User: Which surface of the target does this binder cover? It is an 86-residue minibinder against a Fic family protein from Gammaproteobacteria.

Target: MIPDRTGYSRGQLTPEIERKSRELLGYAISQQELRLMLYVHHCAMNDGYINQQRVSAPEREILRQWEARGFGGFGPDLSIEKSFWNAISEILWLGYVMPVCGALPYTEESSQ

Starting binder: MSEEELEELKRKAMREIIRQFEKDLREIVQKAKKNGISKKEVKKLFRKKFKKVLAPWREVMGDDDEAEEDLYVIYGYLTRKILYRN

Predicted starting complex, target first:
Amino acid sequence: MIPDRTGYSRGQLTPEIERKSRELLGYAISQQELRLMLYVHHCAMNDGYINQQRVSAPEREILRQWEARGFGGFGPDLSIEKSFWNAISEILWLGYVMPVCGALPYTEESSQ
Amino acid sequence: MSEEELEELKRKAMREIIRQFEKDLREIVQKAKKNGISKKEVKKLFRKKFKKVLAPWREVMGDDDEAEEDLYVIYGYLTRKILYRN
């Protein structure tokens, strides 16, 4: 049987995502953290708040752990620290954009 | 055309949409600087452009929630890159 690789890296942890999260956050994120980053990013881009009734109890615990790490406030008001937003943006590109279209983040202008 | 060739054509189309999206956003910023338009108004123009990009993006990727989610990731990345270059 031919191996089926058609889009099952989208939203999946990879060694590159693990390395990037260790570099930017100081630890390797979990699969559930990766999915929650997508949701929080969507909320930030759309509403500016998280609908607390749409997050599960394990996801609430992840949000508390992010707050304890200093990544922001994830309660009724959404306030994401700049460095965490940078990390989310890089990680989500690797997890959700790169697998779909092969586009690398543009780093040419920020490269020194 | 083989299945691999079709997939590469789709990937090229997606990359071109991203490239054109970034060009359009940068053009909005350049015009805003010339005309003294606030960042708040620039963000409104950005969202209007995002909505126009969404249709061709869905056509290439598939018309589902994943397409919209991924375009939001691209949009957030581009917005940060373009507006936070200090």

Advisor: It covers a mostly helical face, including the target's His42, Met45, Leu92, Trp93, Val97 and Cys101, along with Arg10 in a loop. All structures and binding outcomes here are computed, not measured.

User: Round 1 changes the binder's Ile18 to Glu and Arg80 to Lys. Ile18 grazes target Trp93, Val97, Cys101 and Ala103; Arg80 lies against target Asn86 and pairs with Glu90. Does this improve binding?

Advisor: No, predicted binding is far worse, with no reliable pose. A charge beside nonpolar residues may be costly, but the mutations aren't separated.

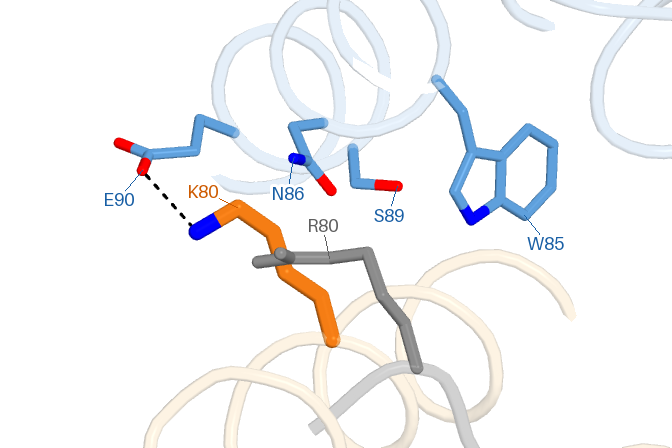
Arg80 to Lys near target Asn86 and Glu90, with the old side chain gray, the new orange and target residues blue. Dashes in these pictures mark polar contacts in a single prediction; some don't hold up in repeat predictions, and the text doesn't count them.

User: Round 2 changes Asp70 to Asn and Arg85 to His. Asp70 forms a salt bridge with target Arg10; Arg85 brushes target Glu109. Does binding drop?

Advisor: Yes, it is predicted to drop sharply. Asn70 hydrogen-bonds to Arg10, and binder Met14 and Met61 leave target Val100. Losing that nonpolar packing may contribute.

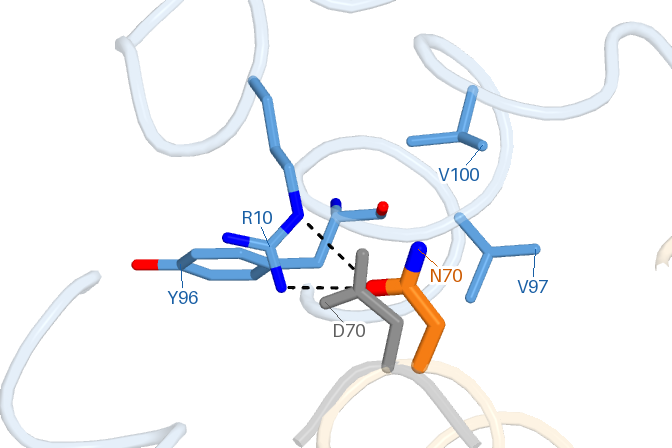
Asp70 to Asn near target Arg10, Tyr96 and Val100.

User: Round 3 changes Arg11 to Met, Arg15 to Tyr and Lys81 to Leu. These helix 1 arginines hydrogen-bond to the target backbone at Pro99 and Cys101 respectively; Lys81 touches target Tyr106. Is this an improvement?

Advisor: No, a large predicted regression, without a dependable pose. Losing the arginines' backbone bonds is one possible cause.

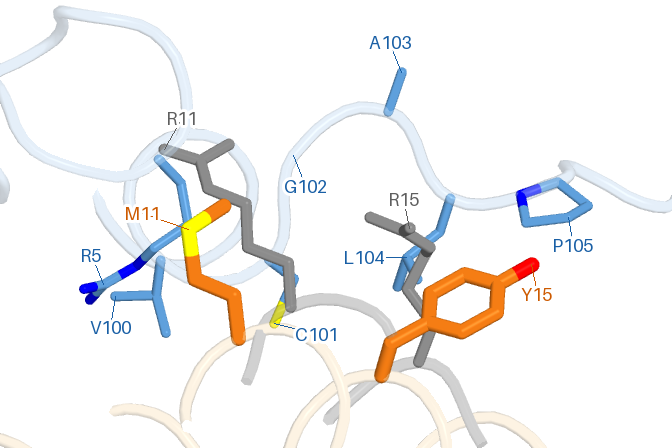
Arg11 to Met and Arg15 to Tyr near target Val100, Cys101 and Ala103.

User: Round 4 changes those same backbone-binding residues, Arg11 to Leu and Arg15 to Asn. Is binding gained or reduced?

Advisor: Greatly reduced, in the prediction. Leu11 touches target Cys101, and Asn15 meets target Leu104 and Tyr106. Neither bonds to the backbone, suggesting that long hydrogen-bond donors suit this stretch.

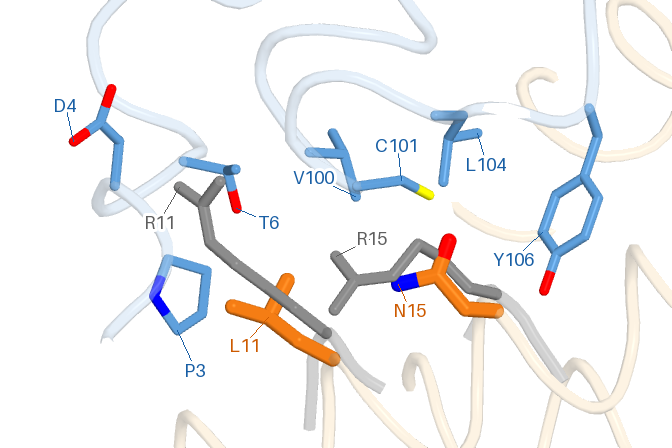
Arg11 to Leu and Arg15 to Asn near target Cys101, Leu104 and Tyr106.

User: Round 5 changes Glu69 to Asp, Val73 to Ile and Arg85 to Glu. In helix 3, Glu69 pairs with target Arg10 and Arg35, and Val73 rests on target Leu92 and Val97; Arg85 skims target Glu109. True or false: this binds less tightly than the baseline.

Advisor: True, as modelled. The pose shifts, Asp69 trades the salt bridges for a hydrogen bond to target His42, and Glu85 has no stable partner. Ile73 additionally reaches target Leu38, His41 and Tyr96. The shorter acid or the added bulk could be responsible.

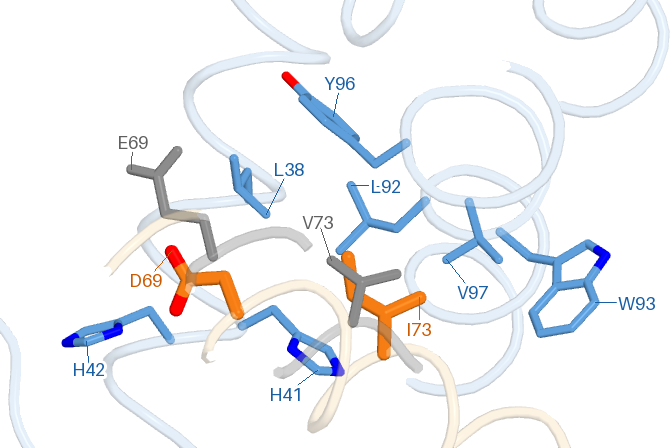
Val73 to Ile and Glu69 to Asp near target Leu38, His42 and Leu92.

User: Round 6 changes Arg11 to Ser, Arg26 to Ala and Tyr72 to His. Arg11 bonds to target Pro99, Arg26 has no lasting contact, and Tyr72 covers target His42 and Met45 while hydrogen-bonding to Asn46. Claim: this beats the baseline. Agree or disagree?

Advisor: Disagree; computed binding is far worse. Ser11 bonds to the backbone of target Val100, Ala26 stays unengaged, and His72 only grazes target His41, Met45 and Asn46. Lost tyrosine contacts plausibly contribute.

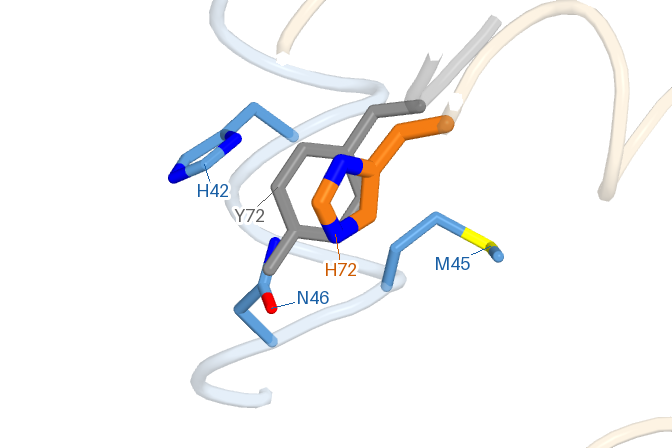
Tyr72 to His near target His42, Met45 and Asn46.

User: Round 7 changes Asp65 to Glu and Asp70 to Ser. Asp65 has no regular partner; Asp70 pairs with target Arg10. Does it bind better?

Advisor: Yes, predicted binding goes up, and both mutations enter the baseline. Glu65 remains free, while Ser70 hydrogen-bonds to target Arg10 and the Tyr96 backbone. Binder Arg47 also gains a bond to target Asn46. A small hydroxyl may fit better than the acid, though Glu65 could contribute.

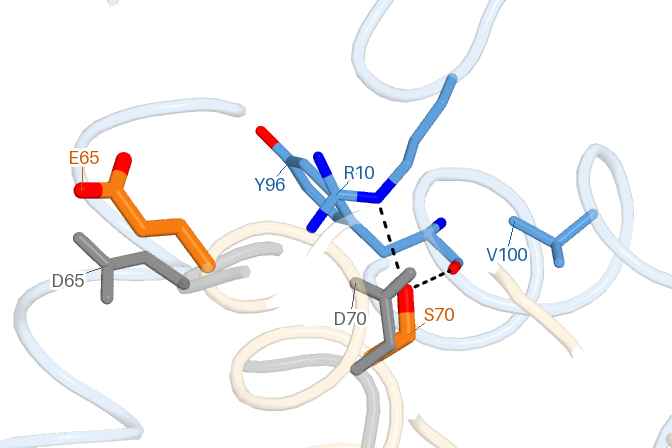
Asp70 to Ser and Asp65 to Glu, with target Arg10, Tyr96 and Val100.

User: Round 8 changes Met14 to Leu, Glu68 to Asp and Tyr77 to His. Met14 touches target Val100 and Cys101, Glu68 is unengaged, and Tyr77 lies on target Ser89, Trp93 and Pro105, bonding to Glu90. Does binding drop?

Advisor: Yes, it drops in the prediction. Leu14 keeps the same partners, Asp68 stays free, and His77 meets target Trp93 and Tyr106. Losing the Glu90 bond, or binder Arg15's packing, might explain it.

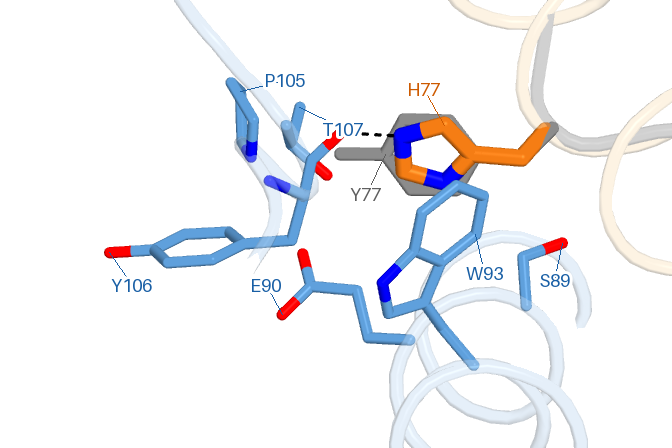
Tyr77 to His near target Glu90, Trp93 and Tyr106.

User: Round 9 changes Met14 to Leu, Gly76 to Thr and Leu78 to Phe. Met14 sits on target Val100 and Cys101, Gly76 just reaches target His41 and Met45, and Leu78 lacks a partner. An improvement?

Advisor: No, a severe computed regression. Thr76 hydrogen-bonds to His41 and presses against Met45, but Leu14 loosens and Phe78 adds no contact. The contacts don't explain so large a loss.

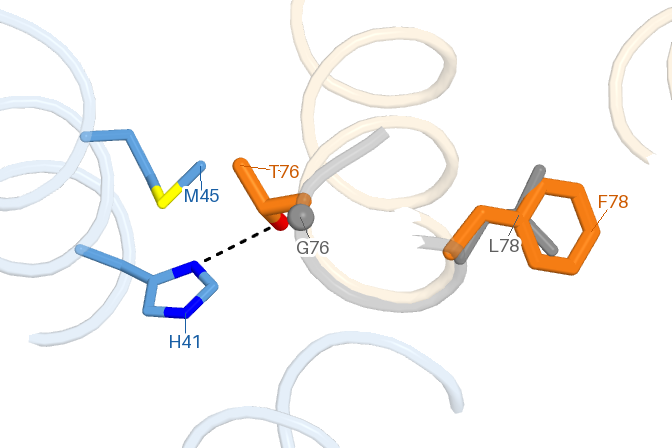
Gly76 to Thr and Leu78 to Phe, with target His41 and Met45.

User: Round 10 changes Met14 to Ile, Val73 to Leu and Ile74 to Val. On the target, Met14 meets Val100 and Cys101, Val73 meets Leu92 and Val97, and Ile74 meets Trp93 and Val97. Is binding gained or reduced?

Advisor: Predicted binding is heavily reduced. Ile14 loses Val100, Val74 keeps its partners, and Leu73 adds target Leu38, His41 and Tyr96. The binder shifts, perhaps because this hydrophobic patch is sensitive to shape.

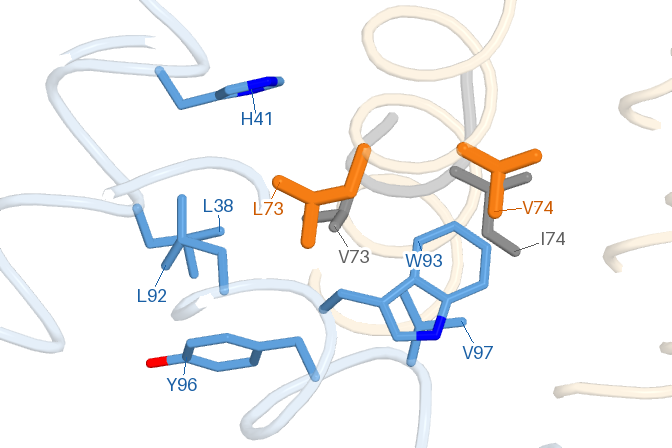
Val73 to Leu and Ile74 to Val near target Leu92, Trp93 and Val97.

User: Round 11 changes Arg11 to Glu and Tyr77 to His. Arg11 touches target Cys101; Tyr77 engages target Ser89, Glu90, Trp93 and Pro105. True or false: binding is weaker than the baseline's.

Advisor: True, it is predicted to be much weaker. The pose moves, Glu11 disengages, and His77 rests on target Trp93 and Tyr106. Binder Arg15 loses its backbone bond, so the charge reversal may unsettle helix 1.

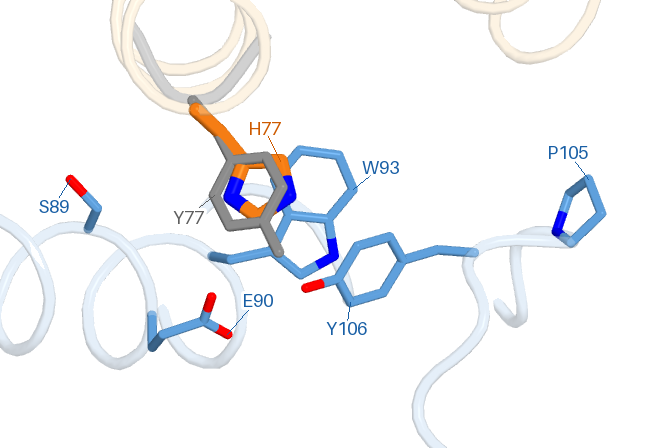
Tyr77 to His beside target Trp93, Pro105 and Tyr106.

User: Round 12 changes Arg19 to Val and Tyr72 to Arg. Arg19 has no consistent contact; Tyr72 covers target His42, Met45 and Asn46. Claim: this binds better. Agree?

Advisor: Disagree; it is expected to bind far worse, and no trustworthy pose emerges. A long, positive side chain may suit that patch poorly, although Val19 can't be excluded.

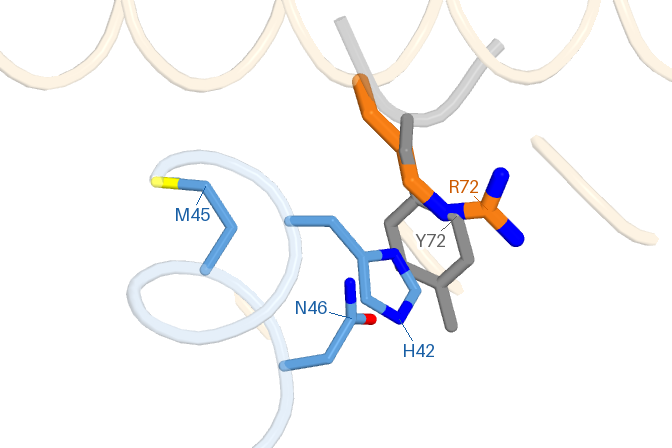
Tyr72 to Arg near target His42, Met45 and Asn46.

User: Round 13 changes Tyr72 to Asp, on that same patch, and Gly76 to Thr, where glycine skims target His41 and Met45. Does binding improve?

Advisor: No, predicted binding stays about the same, so the baseline stands. In a shifted pose, Asp72 hydrogen-bonds to target His42 and Asn46 and touches Met45, while Thr76 bonds to target His41 and meets Trp85. These polar contacts may compensate for the missing ring.

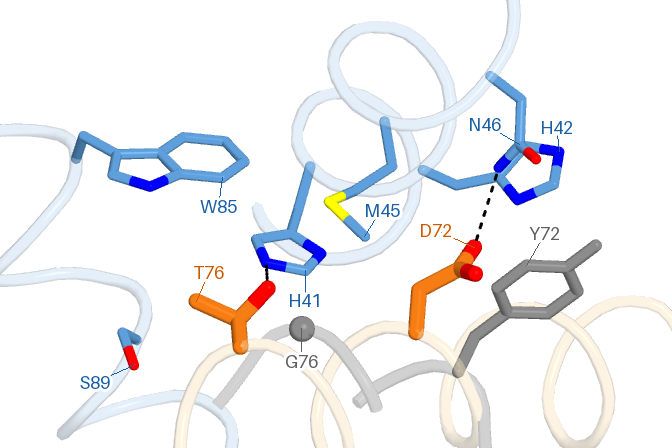
Tyr72 to Asp and Gly76 to Thr near target His41, His42, Asn46 and Trp85.

User: Round 14 changes Glu5 to Ile, Arg19 to Trp and Arg47 to Lys. Only Arg47, in helix 2, has a stable contact, its hydrogen bond to target Asn46. Does binding fall?

Advisor: Yes, modelled binding falls. Ile5 and Lys47 lack partners, Trp19 brushes target Cys101, and binder Arg15 loses its backbone bond as the pose shifts. The missing hydrogen bonds are a plausible cause.

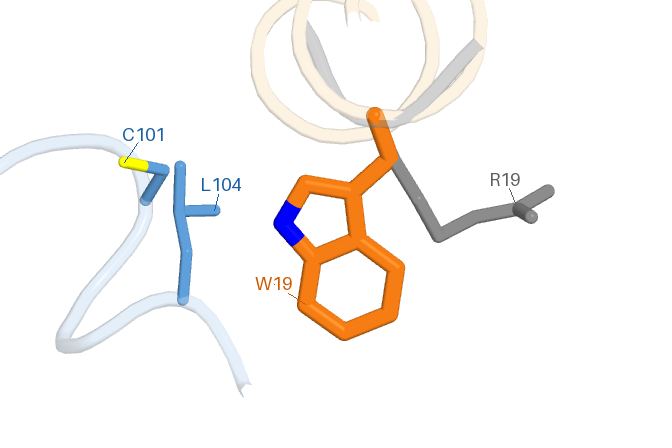
Arg19 to Trp near target Cys101 and Leu104, with the old binder overlaid on the new pose.

User: Round 15 changes Glu7 to Ala and Val73 to Thr. Glu7 is unengaged; Val73 sits against target Leu92 and Val97. Is this an improvement?

Advisor: No, a major predicted regression. Ala7 stays free and Thr73 keeps valine's partners, but the binder shifts, and its Arg47 and Tyr72 lose their bonds to target Asn46. A hydroxyl probably fits poorly among nonpolar neighbors.

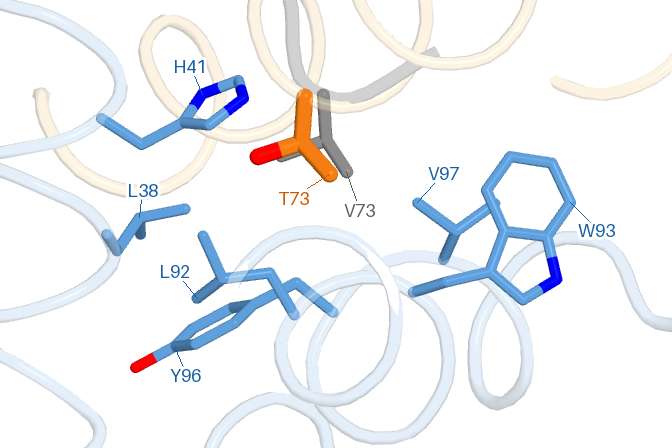
Val73 to Thr near target Leu92, Tyr96 and Val97.

User: Round 16 changes Met14 to Leu, Ser70 to Ile and Tyr77 to His. On the target, Met14 touches Val100 and Cys101, Ser70 bonds to Arg10 and Tyr96, and Tyr77 engages Ser89, Glu90, Trp93 and Pro105. Is binding gained or reduced?

Advisor: Gained, by prediction, and all three join the baseline. The pose shifts: Leu14 touches Val100, Ile70 nestles against Arg10 and Tyr96, His77 meets target Trp93 and Tyr106, and binder Asp64 pairs with Arg10. Leu14 and His77 also appear in round 8's loss, which suggests that nonpolar packing by Ile70 helps, without isolating it.

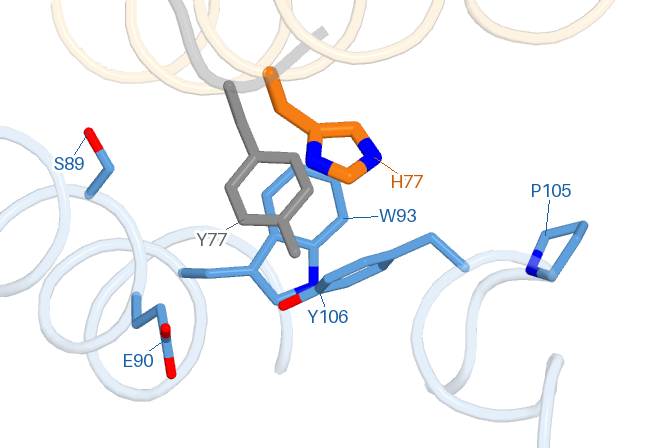
Tyr77 to His near target Ser89, Trp93 and Tyr106.

User: Round 17 changes Arg11 to Glu and Arg80 to Gln. Arg11 touches target Cys101; Arg80 now only grazes target Trp85, Asn86 and Ser89. True or false: this binds less tightly than the baseline.

Advisor: True, far less tightly as computed. Glu11 moves to target Val100, Gln80 disengages, and binder Asp64 loses target Arg10. Removing positive charge may disturb how the binder sits.

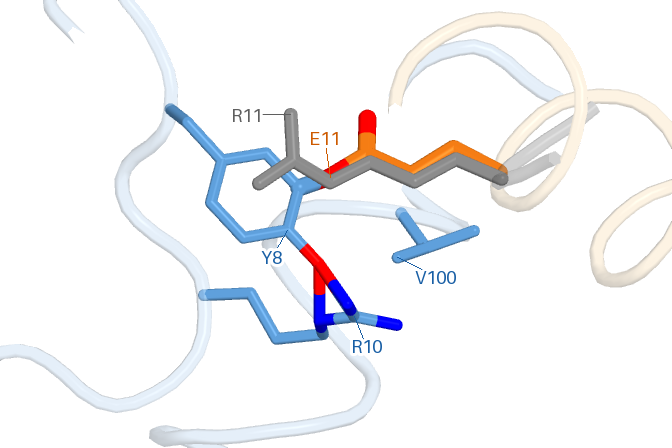
Arg11 to Glu near target Tyr8, Arg10 and Val100, with the old binder overlaid on the new pose.

User: Round 18 repeats Arg11 to Glu and Arg80 to Gln, from the same contacts, and adds Ile18 to Val. Ile18 rests on target Leu104. Claim: this beats the baseline. Agree or disagree?

Advisor: Disagree; predicted binding is worse. In a shifted pose, Val18 touches target Cys101, Glu11 pairs with target Arg10, and Gln80 stays free. Valine softens round 17's loss, possibly by allowing that salt bridge.

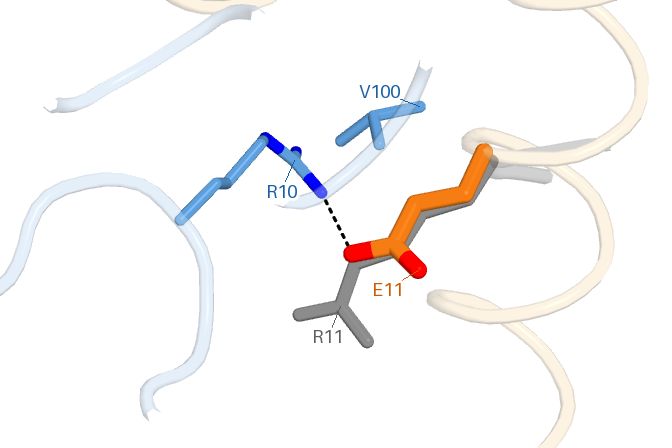
Arg11 to Glu near target Arg10 and Val100, with the old binder overlaid on the new pose.

User: Which design is best overall, and what does this target want?

Advisor: The round 16 design, which is predicted to bind better than the start, with a confidently modelled interface. It carries Met14 to Leu, Asp65 to Glu, Asp70 to Ile and Tyr77 to His.

Final binder: MSEEELEELKRKALREIIRQFEKDLREIVQKAKKNGISKKEVKKLFRKKFKKVLAPWREVMGDDEEAEEILYVIYGHLTRKILYRN

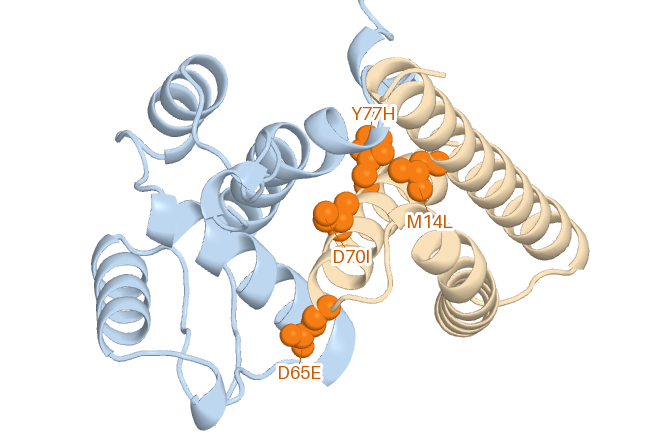
The final complex, with the target pale blue, the binder pale orange and side chains that differ from the start as orange spheres.

The predictions favor a nonpolar center on binder helix 3: Ile70 against target Arg10 and Tyr96, Val73 against Leu92 and Val97, and Ile74 against Trp93. Flanking it, binder position 77 offers a ring to target Trp93, and position 72 a hydrogen bond to target Asn46, from tyrosine or, alongside Thr76, aspartate.

Around that center, they favor the binder's acidic Asp64 and Glu66 near target Arg10, nonpolar Leu14 and Met61 on target Val100, Arg11 and Arg15 by target Cys101, and Arg47 bonding to the backbone of target Met45. They disfavor replacing those arginines, enlarging Val73 or making it polar, and putting histidine or arginine at 72. Because the mutations come in groups, these preferences remain inferences.